Engineer: Which surface does the nanobody cover on our target, a type II toxin-antitoxin system MqsA family antitoxin from Chloroflexota? Both chains are numbered sequentially, with no antibody scheme.

Target sequence: MKCLYCGGALKRGKTSYTVNRKGYHLIIDEVPAWICEQCGEVMFDESVIEAIQEIIREVDSRVEVLAPAFA

Starting nanobody: QVQLVESGGGSVQAGGSLRLSCAASGSSSTPDVMGWYRQAPGKQRELVAAIPIDGTPHYADFVKGRFTISRDNAKNTVYLQMNSLKPEDTAVYYCKAVFADEDDPDLLDVYWGQGTQVTVSS

Here is the predicted structure of the unmutated complex.
Amino acid sequence: MKCLYCGGALKRGKTSYTVNRKGYHLIIDEVPAWICEQCGEVMFDESVIEAIQEIIREVDSRVEVLAPAFA
Amino acid sequence: QVQLVESGGGSVQAGGSLRLSCAASGSSSTPDVMGWYRQAPGKQRELVAAIPIDGTPHYADFVKGRFTISRDNAKNTVYLQMNSLKPEDTAVYYCKAVFADEDDPDLLDVYWGQGTQVTVSS
Repeated sequence: MKCLYCGGALKRGKTSYTVNRKGYHLIIDEVPAWICEQCGEVMFDESVIEAIQEIIREVDSRVEVLAPAFA
Repeated sequence: QVQLVESGGGSVQAGGSLRLSCAASGSSSTPDVMGWYRQAPGKQRELVAAIPIDGTPHYADFVKGRFTISRDNAKNTVYLQMNSLKPEDTAVYYCKAVFADEDDPDLLDVYWGQGTQVTVSS
């Protein structure tokens, strides 16, 4: 697989992934990724994207329960 | 342990210039790639420019010759000279550095800076 931005070779690696949402900030360390050796662009496998999205959905629902009780 | 510290952000009038710097500390090795990204409110983070160790830069299409990336490998520092700034360049600019992993040099590790605000007034 080639880099979608510059056509360079991809190499396995890891990156931190930051989620900034209303009501919380989440940092996920050492997320497995494909990283371009030329431009440094990061690509994730579909299964990794799905896992991150599932985490976000769960945290969103939990934060929603917390927010309105004290207004 | 690798830390990236951006500097040089600020406010400028349209048509003006700014120079961003980012120094990587906490490693004795030279990053394989250094680069700049930006994120405006409500938008996805996007590549601005990247420069690998061999010094051949890559630019996003929207740069259109207005920005120049360079690096000083002795200082593990990357620079972004931004000229002819437009209001649409307003964003938080993030430094990125890519190192070979300490334990397995066939793997890469990505590090990000905290970001520096660039504001361009019309």

Analyst: The modeled site spans several strands and adjoining loops, mixing charged, polar and hydrophobic side chains. The starting nanobody has no reliable placement there. All structures here are computed, so every effect on binding is a prediction rather than a measurement.

Engineer: What happens with alanine 50 to isoleucine in the binder's CDR2, plus lysine 96 to arginine in CDR3?

Analyst: The mutant is predicted to weaken binding. Neither version settles into a trustworthy pose, so contacts cannot explain why. The starting design stays.

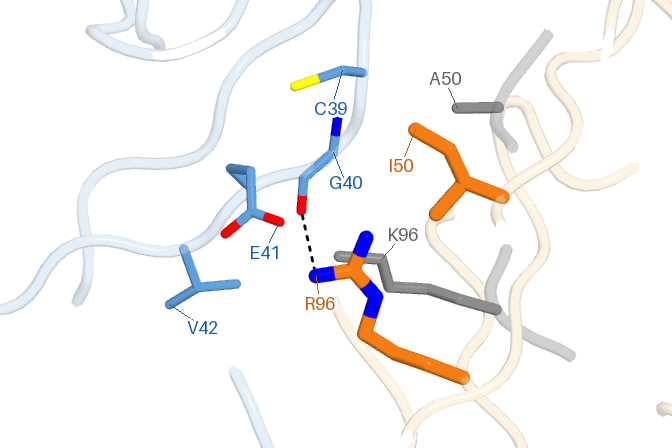
Alanine 50 to isoleucine and lysine 96 to arginine, with old side chains gray, new ones orange, and target Cys39, Gly40, Glu41 and Val42 blue. The close-ups each come from a single predicted structure, whose polar contacts are dashed; the discussion ignores those that don't recur across predictions.

Engineer: And aspartate 109 to glutamate, in CDR3?

Analyst: The calculation favors it, making this the best design so far. A credible pose now appears, with binder Glu109 lying against target Lys14 and forming a salt bridge. The extra methylene probably helps the carboxylate reach the lysine.

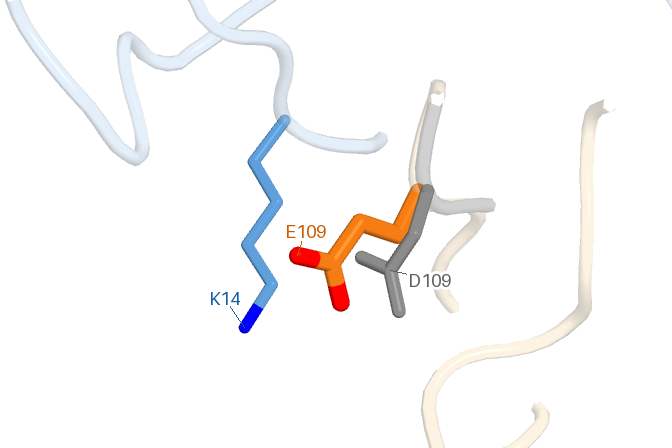
Aspartate 109 to glutamate, with target Lys14.

Engineer: What about valine 110 to lysine, next door?

Analyst: That is expected to reduce affinity sharply, so valine stays. Binder Val110 makes a backbone hydrogen bond with target Lys14 and rests against Thr15 and Ile35, whereas the mutant cannot be placed reliably. A long, positive side chain may be unwelcome near Lys14.

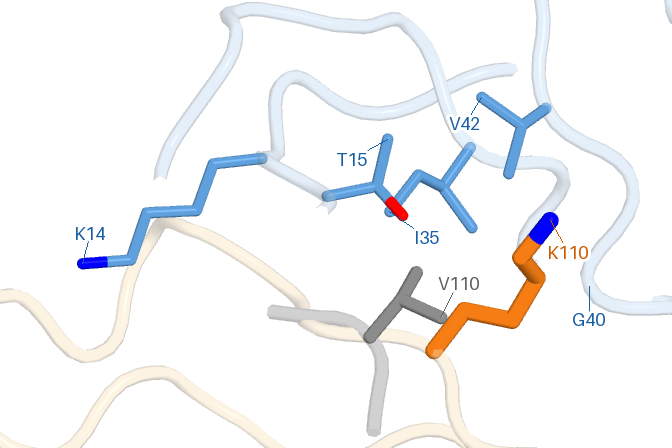
Valine 110 to lysine, with target Lys14, Thr15 and Ile35.

Engineer: How does leucine 107 to phenylalanine fare, also in CDR3?

Analyst: It is predicted to strengthen binding and is carried forward. Leucine contacts only target Arg12, while the ring extends across Arg12, Gly13 and Lys14. Glycine has no side chain, which plausibly leaves room for a flat ring against the strand. Elsewhere, binder Asp106 gains a salt bridge to target Lys11, and binder Asp101 loses one to Lys14.

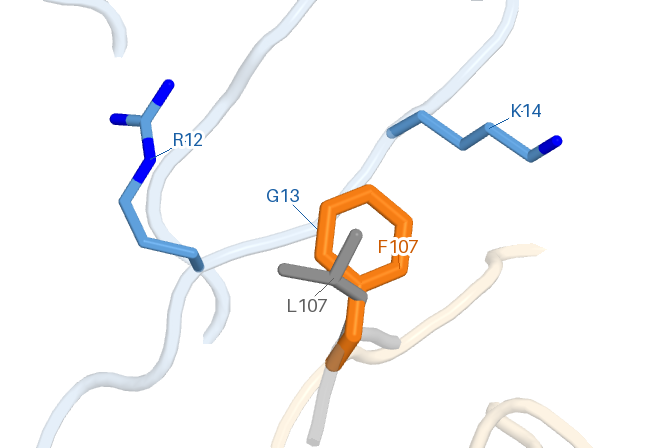
Leucine 107 to phenylalanine, with target Arg12, Gly13 and Lys14.

Engineer: Suppose that loop takes aspartate 101 to asparagine and valine 110 to aspartate together.

Analyst: The pair is expected to enhance affinity, and both edits join the best design so far. Position 101 has no persistent target contact either way. Binder Asp110 trades valine's packing and backbone bond for a hydrogen bond to target Thr15. That bond may help, but this mutant cannot divide the credit between the edits.

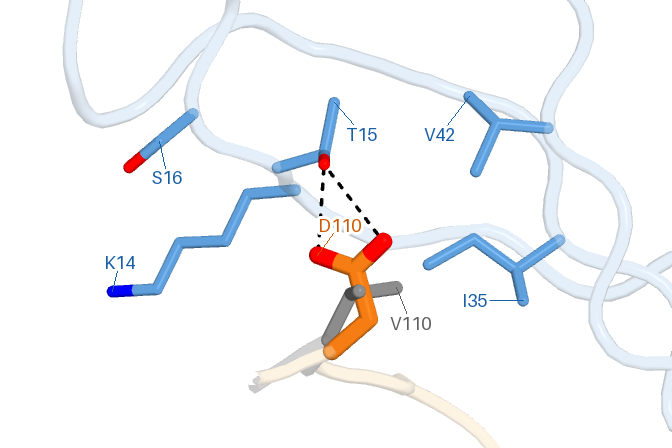
Valine 110 to aspartate, with target Lys14, Thr15, Ser16 and Ile35.

Engineer: What about leucine 108 to alanine with aspartate 110 to tyrosine?

Analyst: The calculation strongly disfavors them, and neither is kept. Binder Leu108 sits against target Lys11 and Ile35 and pairs its backbone with Arg12 and Lys14. Alanine loses that packing, and its backbone bonds to Lys14 and Thr15. Binder Tyr110 contacts Thr15 and Gly40, hydrogen bonding to the glycine's backbone. The pose also shifts: binder Val33 exchanges target Glu37 for Gly40, while binder Leu47 and His58 lose target Glu41 and Cys39, respectively. Either edit could be responsible.

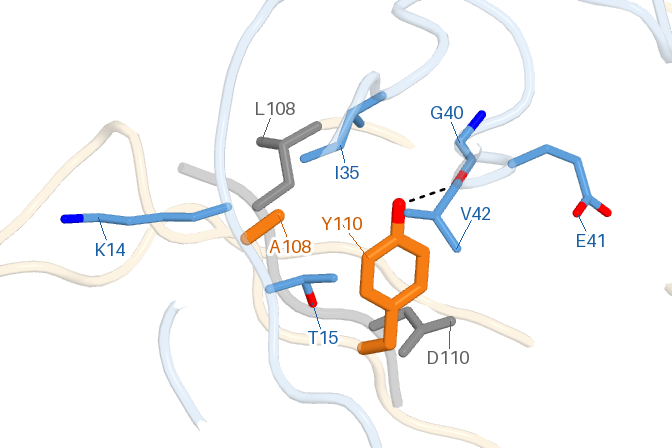
Leucine 108 to alanine and aspartate 110 to tyrosine, with the old binder overlaid on the new pose beside target Lys14, Thr15, Ile35 and Gly40.

Engineer: Over in CDR2, what does isoleucine 51 to valine do?

Analyst: Predicted binding is essentially unchanged, and isoleucine stays. Both residues merely graze target Gln38, so there seems to be little to lose by trimming a carbon.

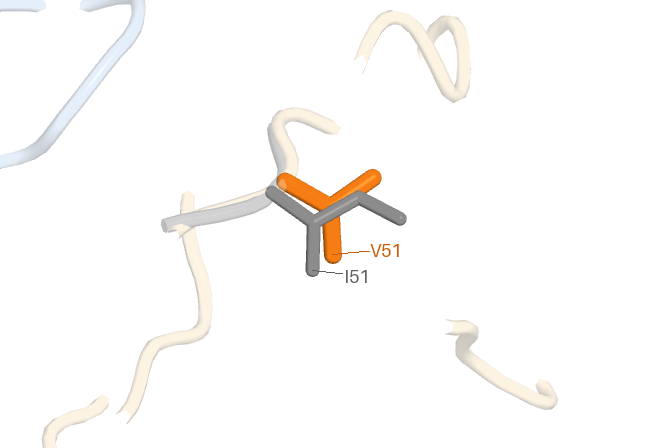
Isoleucine 51 to valine, with no target residue near enough to draw.

Engineer: And phenylalanine 107 to aspartate?

Analyst: Binding is predicted to weaken greatly, so the ring remains. Contact across target Arg12, Gly13 and Lys14 dwindles to a brush with Arg12, although binder Pro105 gains a backbone hydrogen bond to Lys11. Even between two basic residues, negative charge apparently cannot replace a broad packing surface.

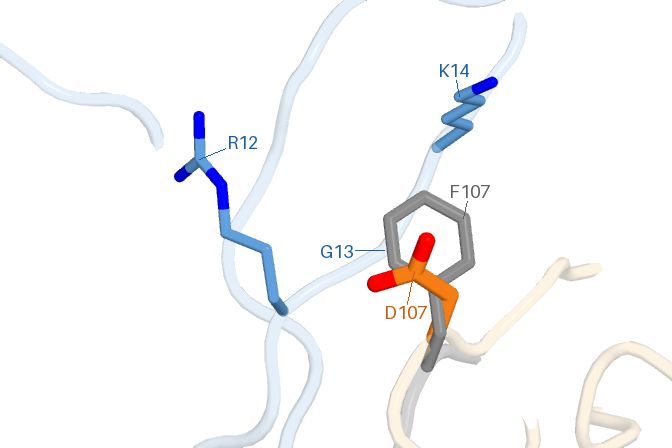
Phenylalanine 107 to aspartate, with target Arg12, Gly13 and Lys14.

Engineer: How about aspartate 110 to serine?

Analyst: It is expected to reduce affinity substantially and is dropped. Serine touches target Thr15 and restores the backbone bond to Lys14, but lacks aspartate's hydrogen bond to Thr15. As a single edit, this suggests that aspartate itself matters, through that bond, its charge or both.

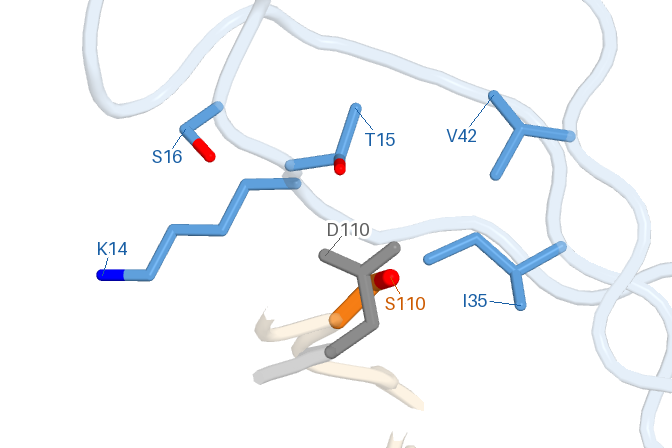
Aspartate 110 to serine, with target Lys14, Thr15 and Ser16.

Engineer: What comes of leucine 108 to glutamine?

Analyst: This mutant is disfavored by the calculation, so leucine stays. Glutamine keeps both backbone bonds and the contact with target Lys11, but loses Ile35. A polar amide is probably a poorer partner for that hydrophobic side chain.

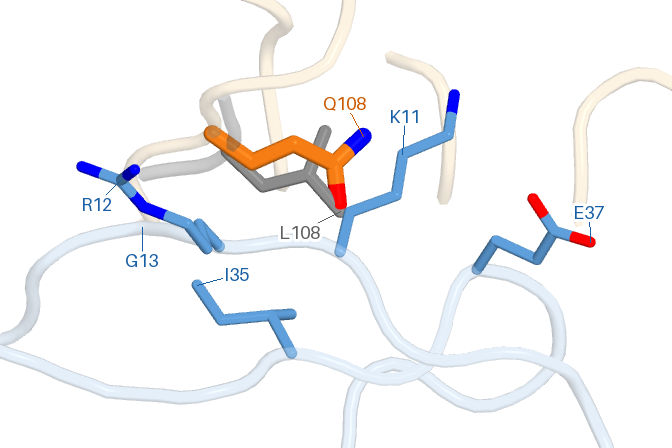
Leucine 108 to glutamine, with target Lys11, Arg12 and Ile35.

Engineer: Take aspartate 106 to serine together with phenylalanine 107 to alanine.

Analyst: They are predicted to weaken binding markedly and are set aside. Binder Ser106 only skims target Lys11 and Arg12, without the salt bridge to Lys11. Binder Ala107 hardly reaches Arg12, where the ring covers three residues. Both losses could contribute, and their shares are unknown.

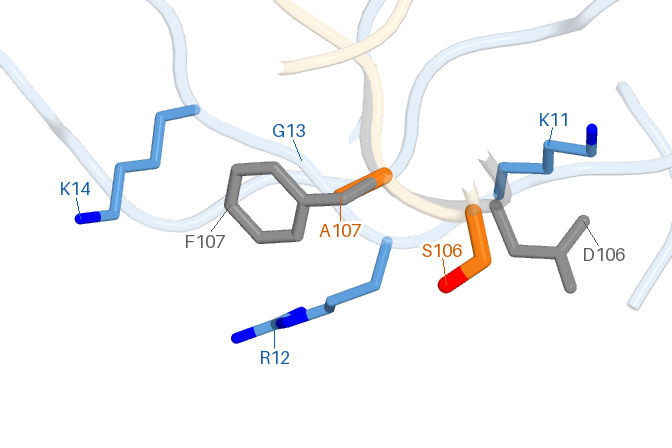
Aspartate 106 to serine and phenylalanine 107 to alanine, with target Lys11 through Lys14.

Engineer: And leucine 108 to isoleucine?

Analyst: The calculation heavily disfavors it, and leucine is retained. Leucine's packing and backbone pairing give way to a model with no dependable pose, so there are no new contacts to compare. Branching closer to the backbone might spoil the fit, but that is conjecture.

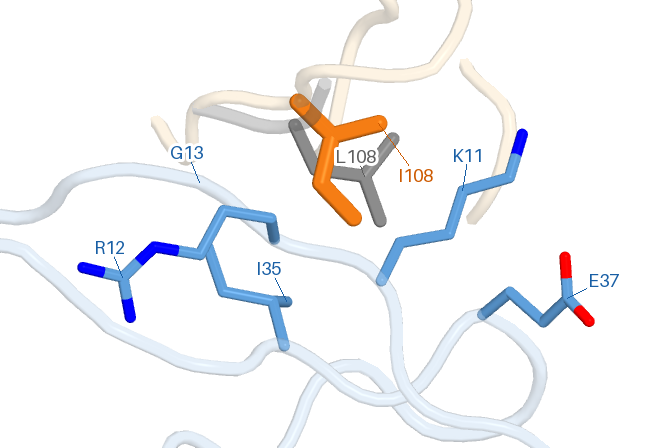
Leucine 108 to isoleucine, with target Lys11, Arg12 and Ile35.

Engineer: What does isoleucine 51 to phenylalanine do?

Analyst: Expected affinity is about the same, and the best design so far stands. The faint touch on target Gln38 disappears, as does binder His58's contact with target Cys39. Position 51 seems peripheral, since both smaller and larger hydrophobic residues are tolerated.

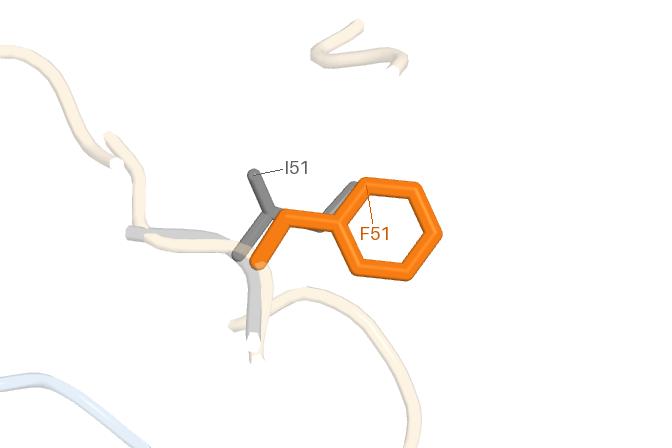
Isoleucine 51 to phenylalanine, with no target residue close enough to show.

Engineer: In CDR3, what about valine 98 to serine with leucine 108 to tyrosine?

Analyst: The combination is expected to reduce affinity and is not adopted. Binder Val98 leans on target Ile35, which serine scarcely reaches. Tyrosine preserves leucine's contacts and adds target Glu37. Binder Tyr37 and Asp110 gain hydrogen bonds to the backbones of target Gly40 and Lys14, respectively, but Tyr37 loses its packing against target Glu41, and binder Val33 loses target Gln38. Looser contact with Ile35 may be the cost, though neither edit is isolated.

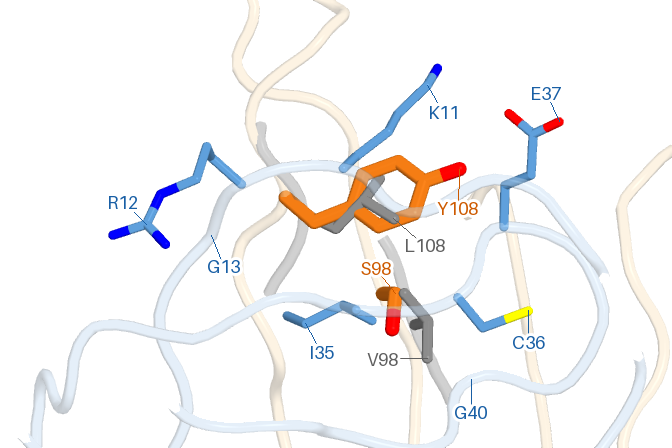
Valine 98 to serine and leucine 108 to tyrosine, with target Lys11, Ile35, Glu37 and Gly40.

Engineer: And valine 98 to proline with glutamate 109 to histidine?

Analyst: This pair is predicted to weaken binding, so neither goes forward. Proline still meets target Ile35, but histidine has only glancing contact with Lys14 and no salt bridge. Target Lys11 also switches its salt bridge from binder Asp106 to Asp32, which now lies against the like-charged target Glu37. Poorer charge pairing could explain the result, as could proline's constraint on the backbone.

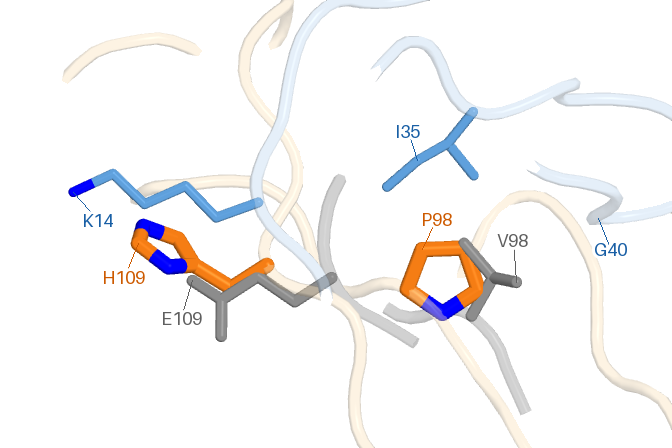
Valine 98 to proline and glutamate 109 to histidine, with target Lys14, Ile35 and Gly40.

Engineer: How does valine 98 to methionine fare?

Analyst: It is strongly disfavored by the calculation, and valine stays. Methionine keeps the contact with target Ile35 and adds Gly40, so the contacts do not explain the drop. The longer side chain may be hard to accommodate.

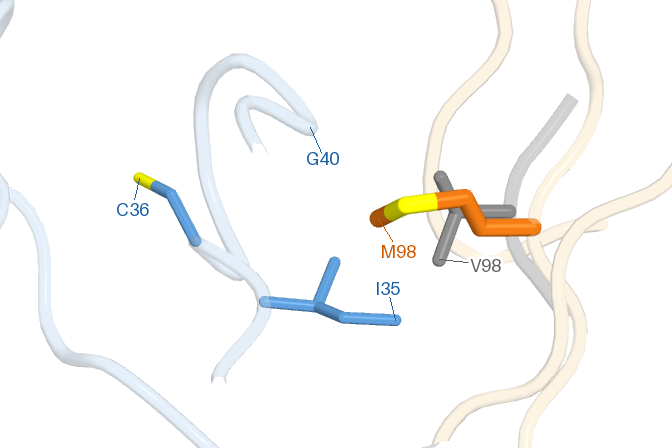
Valine 98 to methionine, with target Ile35, Cys36 and Gly40.

Engineer: What about phenylalanine 107 to tryptophan?

Analyst: Predicted binding holds roughly level, and phenylalanine is kept. Both rings span target Arg12, Gly13 and Lys14. Since leucine and aspartate cover less and fare worse, an aromatic face seems to be what counts, with no evident benefit from a larger one.

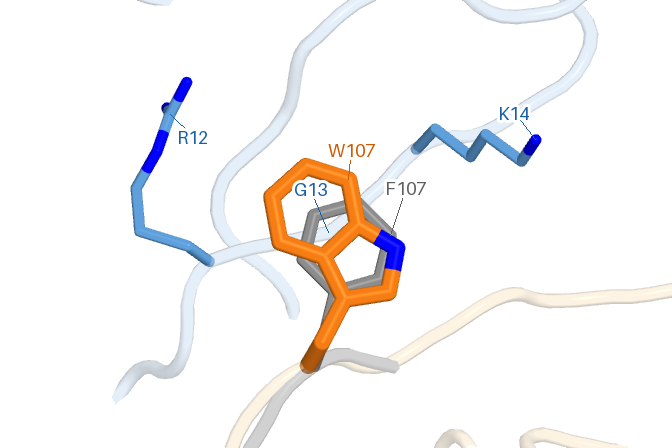
Phenylalanine 107 to tryptophan, with target Arg12, Gly13 and Lys14.

Engineer: Which design is best overall?

Analyst: The one combining aspartate 101 to asparagine, leucine 107 to phenylalanine, aspartate 109 to glutamate and valine 110 to aspartate. It is predicted to bind far more strongly than the start, with a confidently modeled interface.

Final sequence: QVQLVESGGGSVQAGGSLRLSCAASGSSSTPDVMGWYRQAPGKQRELVAAIPIDGTPHYADFVKGRFTISRDNAKNTVYLQMNSLKPEDTAVYYCKAVFANEDDPDFLEDYWGQGTQVTVSS

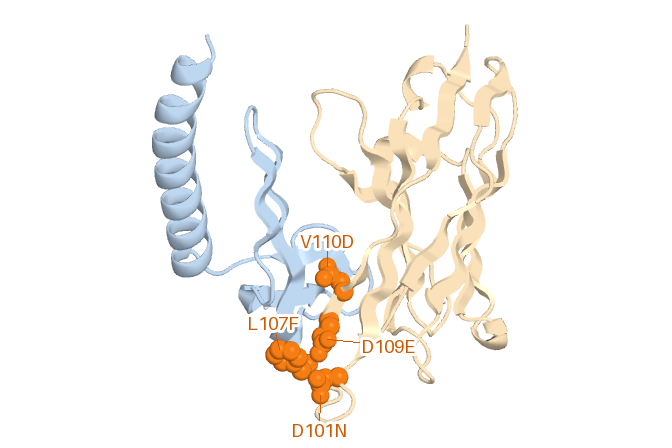
The final complex, with the target pale blue, the binder pale orange and the side chains that differ from the start as orange spheres.

Engineer: So what does this target want from a binder?

Analyst: The predictions favor a CDR3 running along the target strand from Lys11 to Thr15. Acidic binder residues at 106 and 109 pair with target Lys11 and Lys14, with glutamate preferred to aspartate at 109. An aromatic ring at 107 covers Arg12 through Lys14. Binder Leu108 pairs with the strand's backbone and joins the compact Val98 against target Ile35, while binder Asp110 hydrogen bonds to Thr15.

Beside that, binder Val33, Ala50, Pro52 and His58 cover the target loop from Glu37 to Cys39. Framework Tyr37 and Leu47 meet target Glu41, and binder Lys96 bonds to Gly40's backbone, though no single edit tests these positions.

The predictions argue against losing the ring at 107, placing isoleucine or glutamine at 108, lengthening 98 to methionine, or putting lysine or serine at 110. They favor keeping the acidic residues where they have partners, with the ring and leucine packed between them.